A nanobody against an OmpR/PhoB-type domain

The starting design is a nanobody that lies across the helices of an OmpR/PhoB-type domain-containing protein from Alphaproteobacteria. Residues are numbered sequentially along each chain, without an antibody numbering scheme.

Target: MLQRTAFFLLGVLLERPTRVYSREQLLDRVWGHDSYVEERTVDVHIRRLRKELNGNDSQNLIRTVRGGGYSLDENT

Starting nanobody: QVQLQESGGGLVQPGGSLRLSCAASGDTSSISLVGWYRQSPGKQRELVATISSGGSTIHVYSVKGRFTISRENAKNAWYLQMNSLKPEDTGVYYCHALVRNSPDSWGQGTQVTVSS

The predicted pose of the binder on its target:
């Protein structure tokens, strides 16, 4: 079952499908700007989201972009 | 609370088409994200397509070009148009909604069987 936080993260990425979101931007949007949650927590949830959304490793709906940000695949 | 009911599943030959419907009731204005998921026997439930309240969509690679998620203008129903169906598409299809300030909602599922 996809965790609620990971599903909310997907909703944020879908707001602007081709936009690159930094870890800080995602952390602010999902956990809030005044949280003490570390930026690497975003990476953990992205990994969970990828695992739950893809049926195999050759499909990648979520791209890791140079500089540590994330975006939806350009072909979505 | 939001309640979801799927319909439109059935038995269809390879190459055929089906249209799944997901009807929502309750506080539907609180829905922020809707998705179609499917579960084949012995496999994990997997995303097929999702649509945001703003209308942006994602389709997983295996269905892109064949399936289309859409939303009714009144925001009470969502659809999955399924064309060029393959045996690999066989499974139970579930509608899922992310609801603000509430637990996620899932439908009971509708069976899709693609077989000659």
């Amino acid at each position: 079952m996809l965790q609620r936080t990971a599903f909310f993260l997907l909703g944020v990425l879908l707001e602007r499908p081709t936009r690159v979101y930094s870890r800080e931007q995602l952390l602010d949007r999902v956990w809030g700007h005044d949280s003490y949650v570390e930026e690497r927590t975003v990476d953990v949830h992205i990994r969970r989201l990828r695992k739950e959304l893809n049926g195999n490793d050759s499909q990648n709906l979520i791209r890791t972009v140079r500089g540590g940000g994330y975006s939806l695949d350009e072909n979505t | 609370q939001v309640q979801l009911q799927e319909s439109g599943g059935g038995l269809v030959q390879p190459g055929g088409s089906l249209r799944l419907s997901c009807a929502a009731s309750g506080d539907t204005s609180s829905i922020s994200l809707v998705g179609w998921y499917r579960q084949s026997p012995g496999k994990q439930r997997e995303l097929v397509a999702t649509i945001s309240s703003g209308g942006s969509t994602i389709h997983v690679y295996s269905v892109k070009g064949r399936f289309t998620i859409s939303r009714e203008n009144a925001k009470n129903a969502w659809y999955l148009q399924m064309n060029s169906l393959k045996p690999e598409d066989t499974g139970v299809y579930y509608c899922h909604a992310l609801v603000r300030n509430s637990p996620d909602s899932w439908g009971q599922g509708t069976q899709v069987t693609v077989s000659s």

The binder's CDR3 covers one end of the site, where H96 rests on target F7, L98 spans target R4, F7 and F8, and D104 forms a salt bridge with R4. In CDR1, L33 meets target L10 and G11. In CDR2, S56 hydrogen-bonds to the backbone of target L14, and I58 lies among target L14, L61 and L72. The framework also takes part, with Y37 against target F7, L47 against target L53, and K64 against target N75 and T76.

All structures and binding effects described here come from computed models of the complex, not from measurement. Each variant carries mutations in the binder and is compared with the reference, the best design up to that point.

1. G54L+S56N is predicted to strengthen binding and becomes the reference. In CDR2, N56 keeps the hydrogen bond to the target L14 backbone and, being longer than serine, also reaches target P17. L54 grazes target E15, where glycine made no lasting contact, and binder T50 now meets L14. Broader coverage of this helix end may explain the gain, though neither mutation can be credited alone.

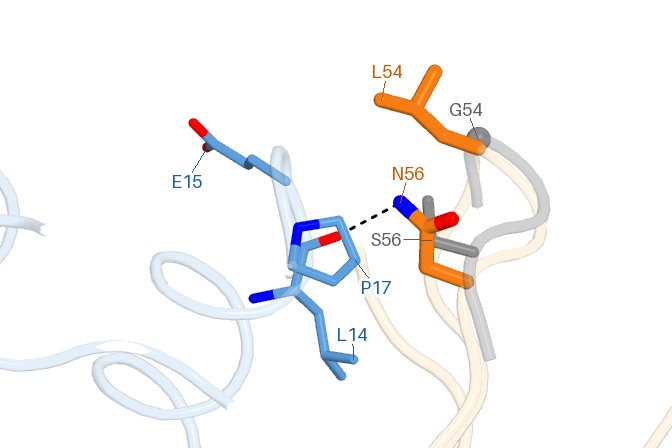
S56N and G54L beside target L14, E15 and P17, with old side chains in gray, new ones in orange and target residues in blue. Each close-up shows one of several predicted models, with close polar atoms joined by dashes; some don't hold up in repeat predictions, and the text doesn't count them.

2. G35Y+L54M ranks level with the reference and is not kept. The tyrosine in CDR1 lies against target F7, which glycine only brushed, and binder L47 joins it there. However, binder H96 loses F7, binder K64 loses target T76, and M54 makes no lasting contact. The gains and losses appear to cancel.

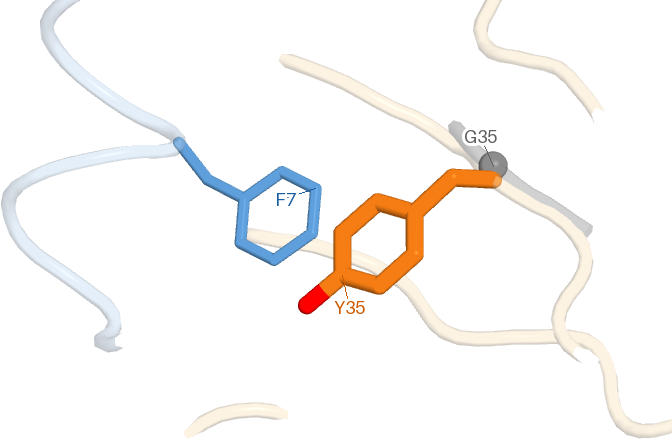
G35Y shown with target F7.

3. L33V leaves predicted binding essentially unchanged, and the reference stands. The shorter side chain still meets target F7 but no longer reaches target G11, while binder D104 lies closer against target R4. The G11 contact seems dispensable here.

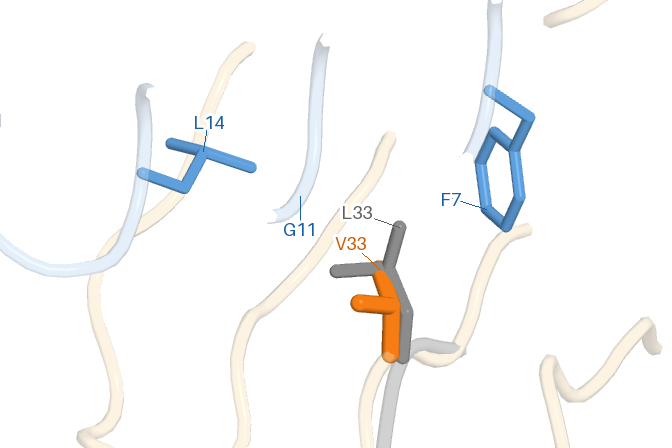
L33V shown with target F7, G11 and L14.

4. L54R+N56I+I58A+V99I is inferior by the score. R54 gains a hydrogen bond to the target E15 backbone, but I56, lacking a polar side chain, gives up the one to target L14. Alanine at 58 abandons the hydrophobic cluster of target L10, L14, L53, L61 and L72, and I99 has no stable partner. The CDR2 losses plausibly outweigh the new bond.

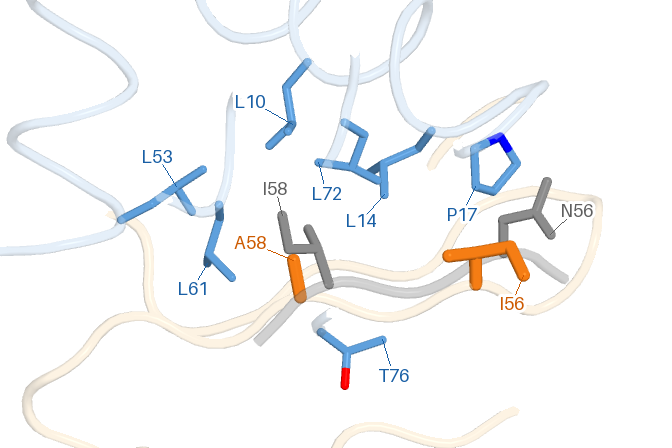
N56I and I58A shown with target L10, L14, P17, L53, L61, L72 and T76.

5. N56I+T57P+I58A+L98D ranks far worse, and the model cannot place it reliably on the target. Beyond repeating the changes at 56 and 58, it constrains the CDR2 backbone with proline and puts a charge where binder L98 covered target F7 and F8. Weakening both ends of the interface is a likely cause.

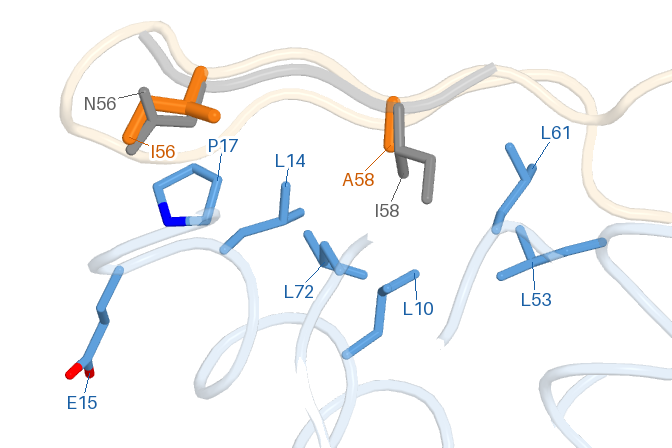
I58A and N56I, laid onto the earlier design's pose, with target L10, L14, E15, P17, L53, L61 and L72.

6. L33W is predicted to diminish binding. The large indole touches target F7, L10 and L14, whereas leucine touched F7 and G11. Meanwhile binder T50 loses L14, and binder N56 loses both its bond to the L14 backbone and its contact with target P17. The added bulk seems to displace CDR2.

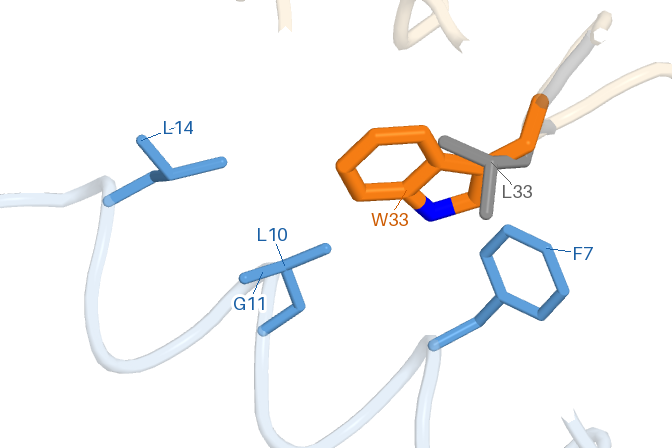
L33W with target F7, L10, G11 and L14, the old binder laid onto the new pose.

7. P103L+D104P is computed to be favorable and is carried forward. In CDR3, P104 rests against target R4 in place of the salt bridge, L103 has no lasting contact, and binder L98 loses its touch on R4. These contacts do not explain the improvement, which might arise from the loop's shape.

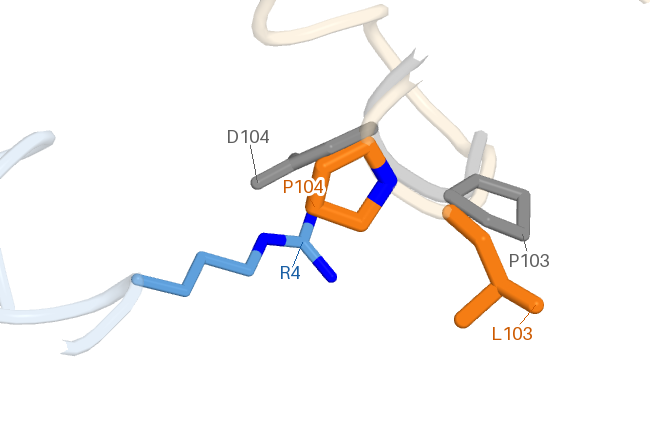
D104P and P103L shown with target R4.

8. L33A+N56G+V99I+P104R is predicted to weaken binding severely, and no reliable complex emerges. Alanine shortens the side chain that met target F7, and glycine removes the amide that in the reference bonds to the backbones of target L14 and E15. R104 also brings a positive charge near target R4. Any of these could contribute.

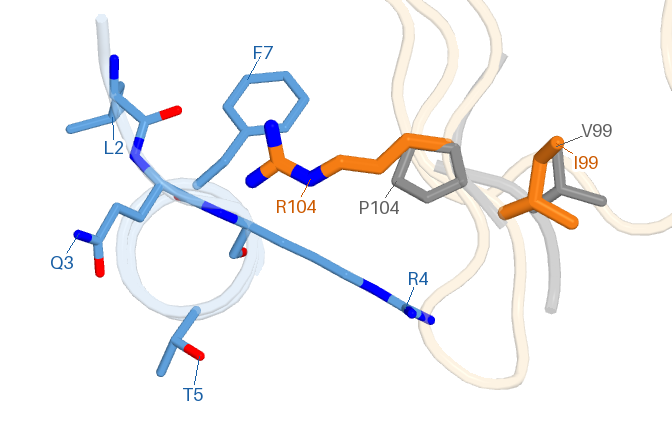
P104R and V99I, laid onto the earlier design's pose, with target L2, Q3, R4, T5 and F7.

9. P104D is superior by the score and becomes the reference. The restored aspartate lies against target R4 and renews the salt bridge, so charge pairing probably helps. Binder L98 regains R4, and binder N101 meets target F8. Since this design differs from variant 1 only by P103L, the leucine also appears beneficial, despite making no lasting target contact.

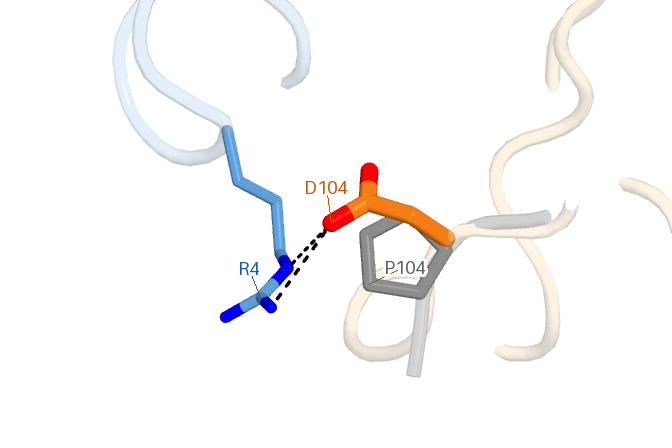
P104D shown with target R4.

10. I58A on its own ranks worse. Isoleucine reached target L10, L14, L53, L61, L72 and T76, whereas alanine only skims L14, and binder T50 loses L14 as well. In this pose, the leucine cluster evidently favors a substantial hydrophobic side chain at 58.

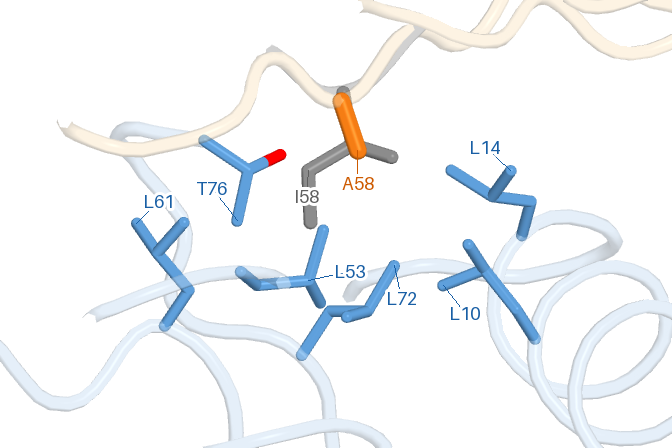
I58A shown with target L10, L14, L53, L61, L72 and T76.

11. V99P is computed to be strongly unfavorable. Its backbone gains a hydrogen bond to target R4, where valine had no lasting contact, but the binder shifts. Binder L33 trades target F7 for L10, and framework Q44 and R45 lose target M1. New contacts from binder Y37 to target F7 and binder L47 to target L53 apparently fail to compensate.

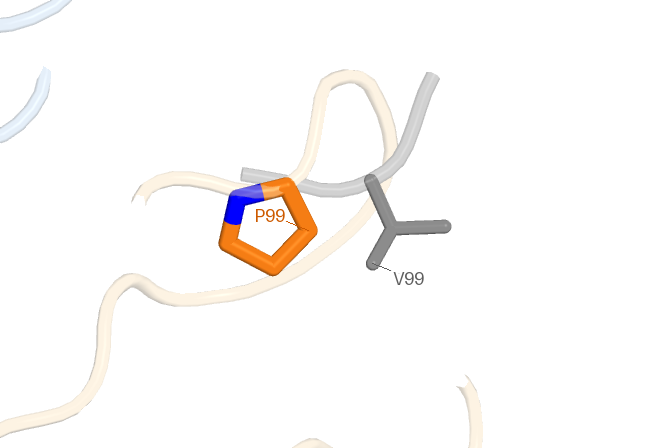
V99P, with no target residue close enough to be drawn.

12. S32L+S52G+I58A+V99P is predicted to boost binding and becomes the reference. The binder shifts and again leaves target M1. L32 meets target F8, which serine did not, G52 skims target L14 as serine did, A58 rests on target T76, and the P99 backbone bonds to target R4. In the framework, Y37 meets target L53, and L47 forms a backbone-to-backbone hydrogen bond with it. Two mutations that were unfavorable singly thus belong to a favorable set, perhaps because the smaller CDR2 side chains let the binder settle into the new pose.

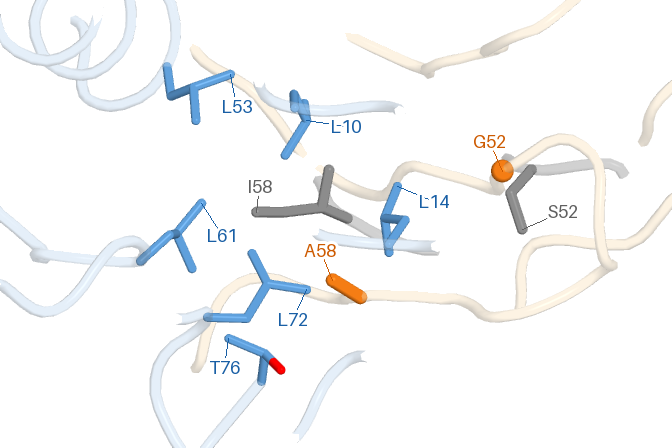
I58A and S52G shown with target L10, L14, L53, L61, L72 and T76.

13. G52A+A58E+L98I+L103F is far inferior by the score and yields no dependable binding geometry. E58 introduces a charge near the target's leucine cluster, and I98 reshapes the side chain that covered target R4, F7 and F8. Positions 52 and 103, which touched the target only lightly, both grow. The cause cannot be narrowed to one mutation.

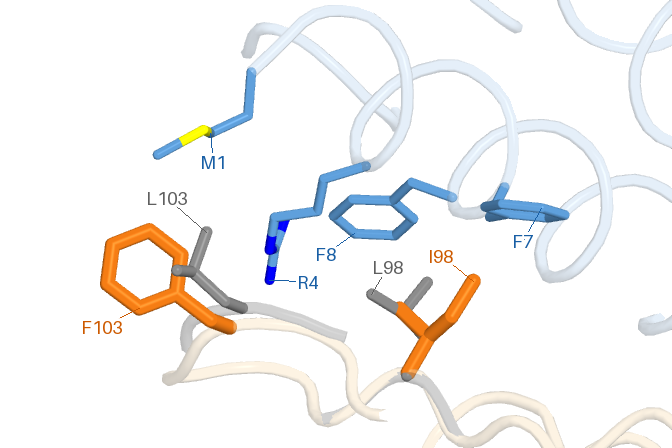
L98I and L103F, laid onto the earlier design's pose, with target M1, R4, F7 and F8.

14. T50I is predicted to weaken binding. Isoleucine presses against target L10 and L14, which threonine only brushed, but binder K64 loses its contact and backbone hydrogen bond with target T76. Filling this space may lever the framework away from the target.

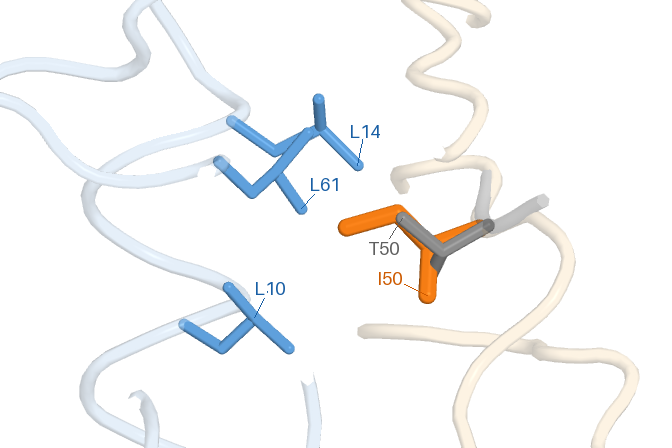
T50I shown with target L10, L14 and L61.

15. T50A+R100E+S102V+L103Q ranks much worse. A50 and Q103 touch the target as lightly as their predecessors, and V102 keeps its backbone bond to target R4. E100 loses the bond that the R100 backbone made to R4, although its charge might seem to suit an arginine. Binder Y37 and L47 also lose their respective contact and bond with target L53, suggesting a loosening at both ends.

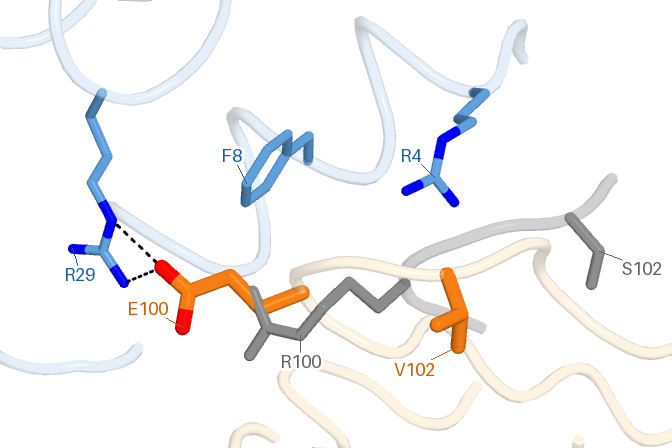
R100E and S102V shown with target R4, F8 and R29.

16. H96I+L98R is computed to be highly unfavorable, with no trustworthy placement of the binder. Both original residues lay against target F7, and L98 also covered target F8. Losing the histidine ring while bringing a positive charge onto these aromatics, next to target R4, probably spoils the fit.

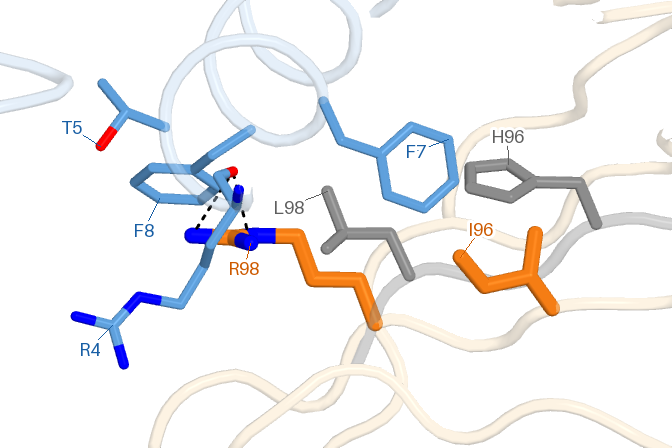
L98R and H96I shown with target R4, T5, F7 and F8.

17. T50M+H96L is predicted to diminish binding sharply. L96 still meets target F7, and M50 extends to target L10, L14 and L53. The binder shifts, however: L33 loses target L10, Y37 leaves target L53, and L47 loses its backbone bond there. As with T50I, extra hydrophobic contact at 50 accompanies the loss of a framework hydrogen bond, though H96L may share responsibility.

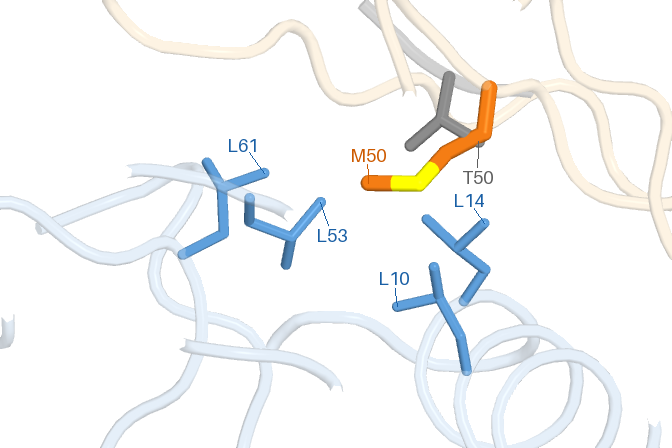
T50M shown with target L10, L14, L53 and L61.

The best design overall is variant 12, which ranks far better than the start and has a confidently predicted interface. It carries S32L+S52G+G54L+S56N+I58A+V99P+P103L.

Final nanobody: QVQLQESGGGLVQPGGSLRLSCAASGDTSSILLVGWYRQSPGKQRELVATIGSLGNTAHVYSVKGRFTISRENAKNAWYLQMNSLKPEDTGVYYCHALPRNSLDSWGQGTQVTVSS

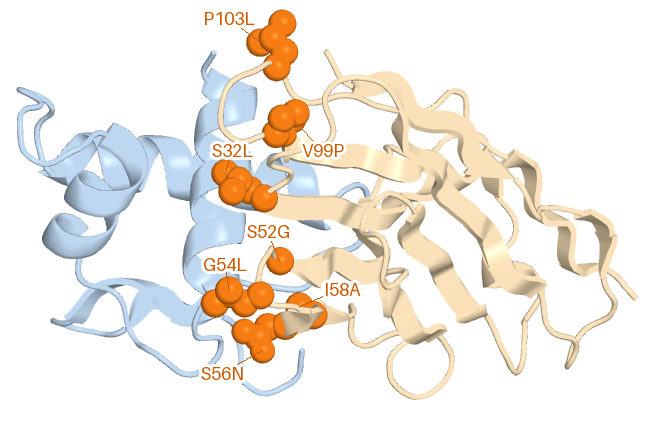
The final complex, with the target in pale blue, the binder in pale orange and the side chains that differ from the start as orange spheres.

The predictions favor a binder that covers target F7 and F8 with moderately sized side chains, here L32, L33, H96 and L98. Target R4 takes hydrogen bonds from the CDR3 backbone at 99, 100 and 102. Aspartate at binder 104 is preferred to proline in the earlier pose, although its salt bridge is not among the final contacts. Around target L14, E15 and P17, the models favor a polar side chain able to bond to the backbone, such as binder N56. The framework completes the interface, with Y37 and L47 at target L53 and K64 at target N75 and T76.

The predictions disfavor tryptophan at binder 33 and larger hydrophobic residues at 50, and both variants with a charge at 98 fare very poorly. Position 58 depends on context: isoleucine suits the earlier pose, while alanine is favored only in combination with L32, G52 and P99. Added hydrophobic contact is best avoided when it costs the hydrogen bonds to the target's backbone.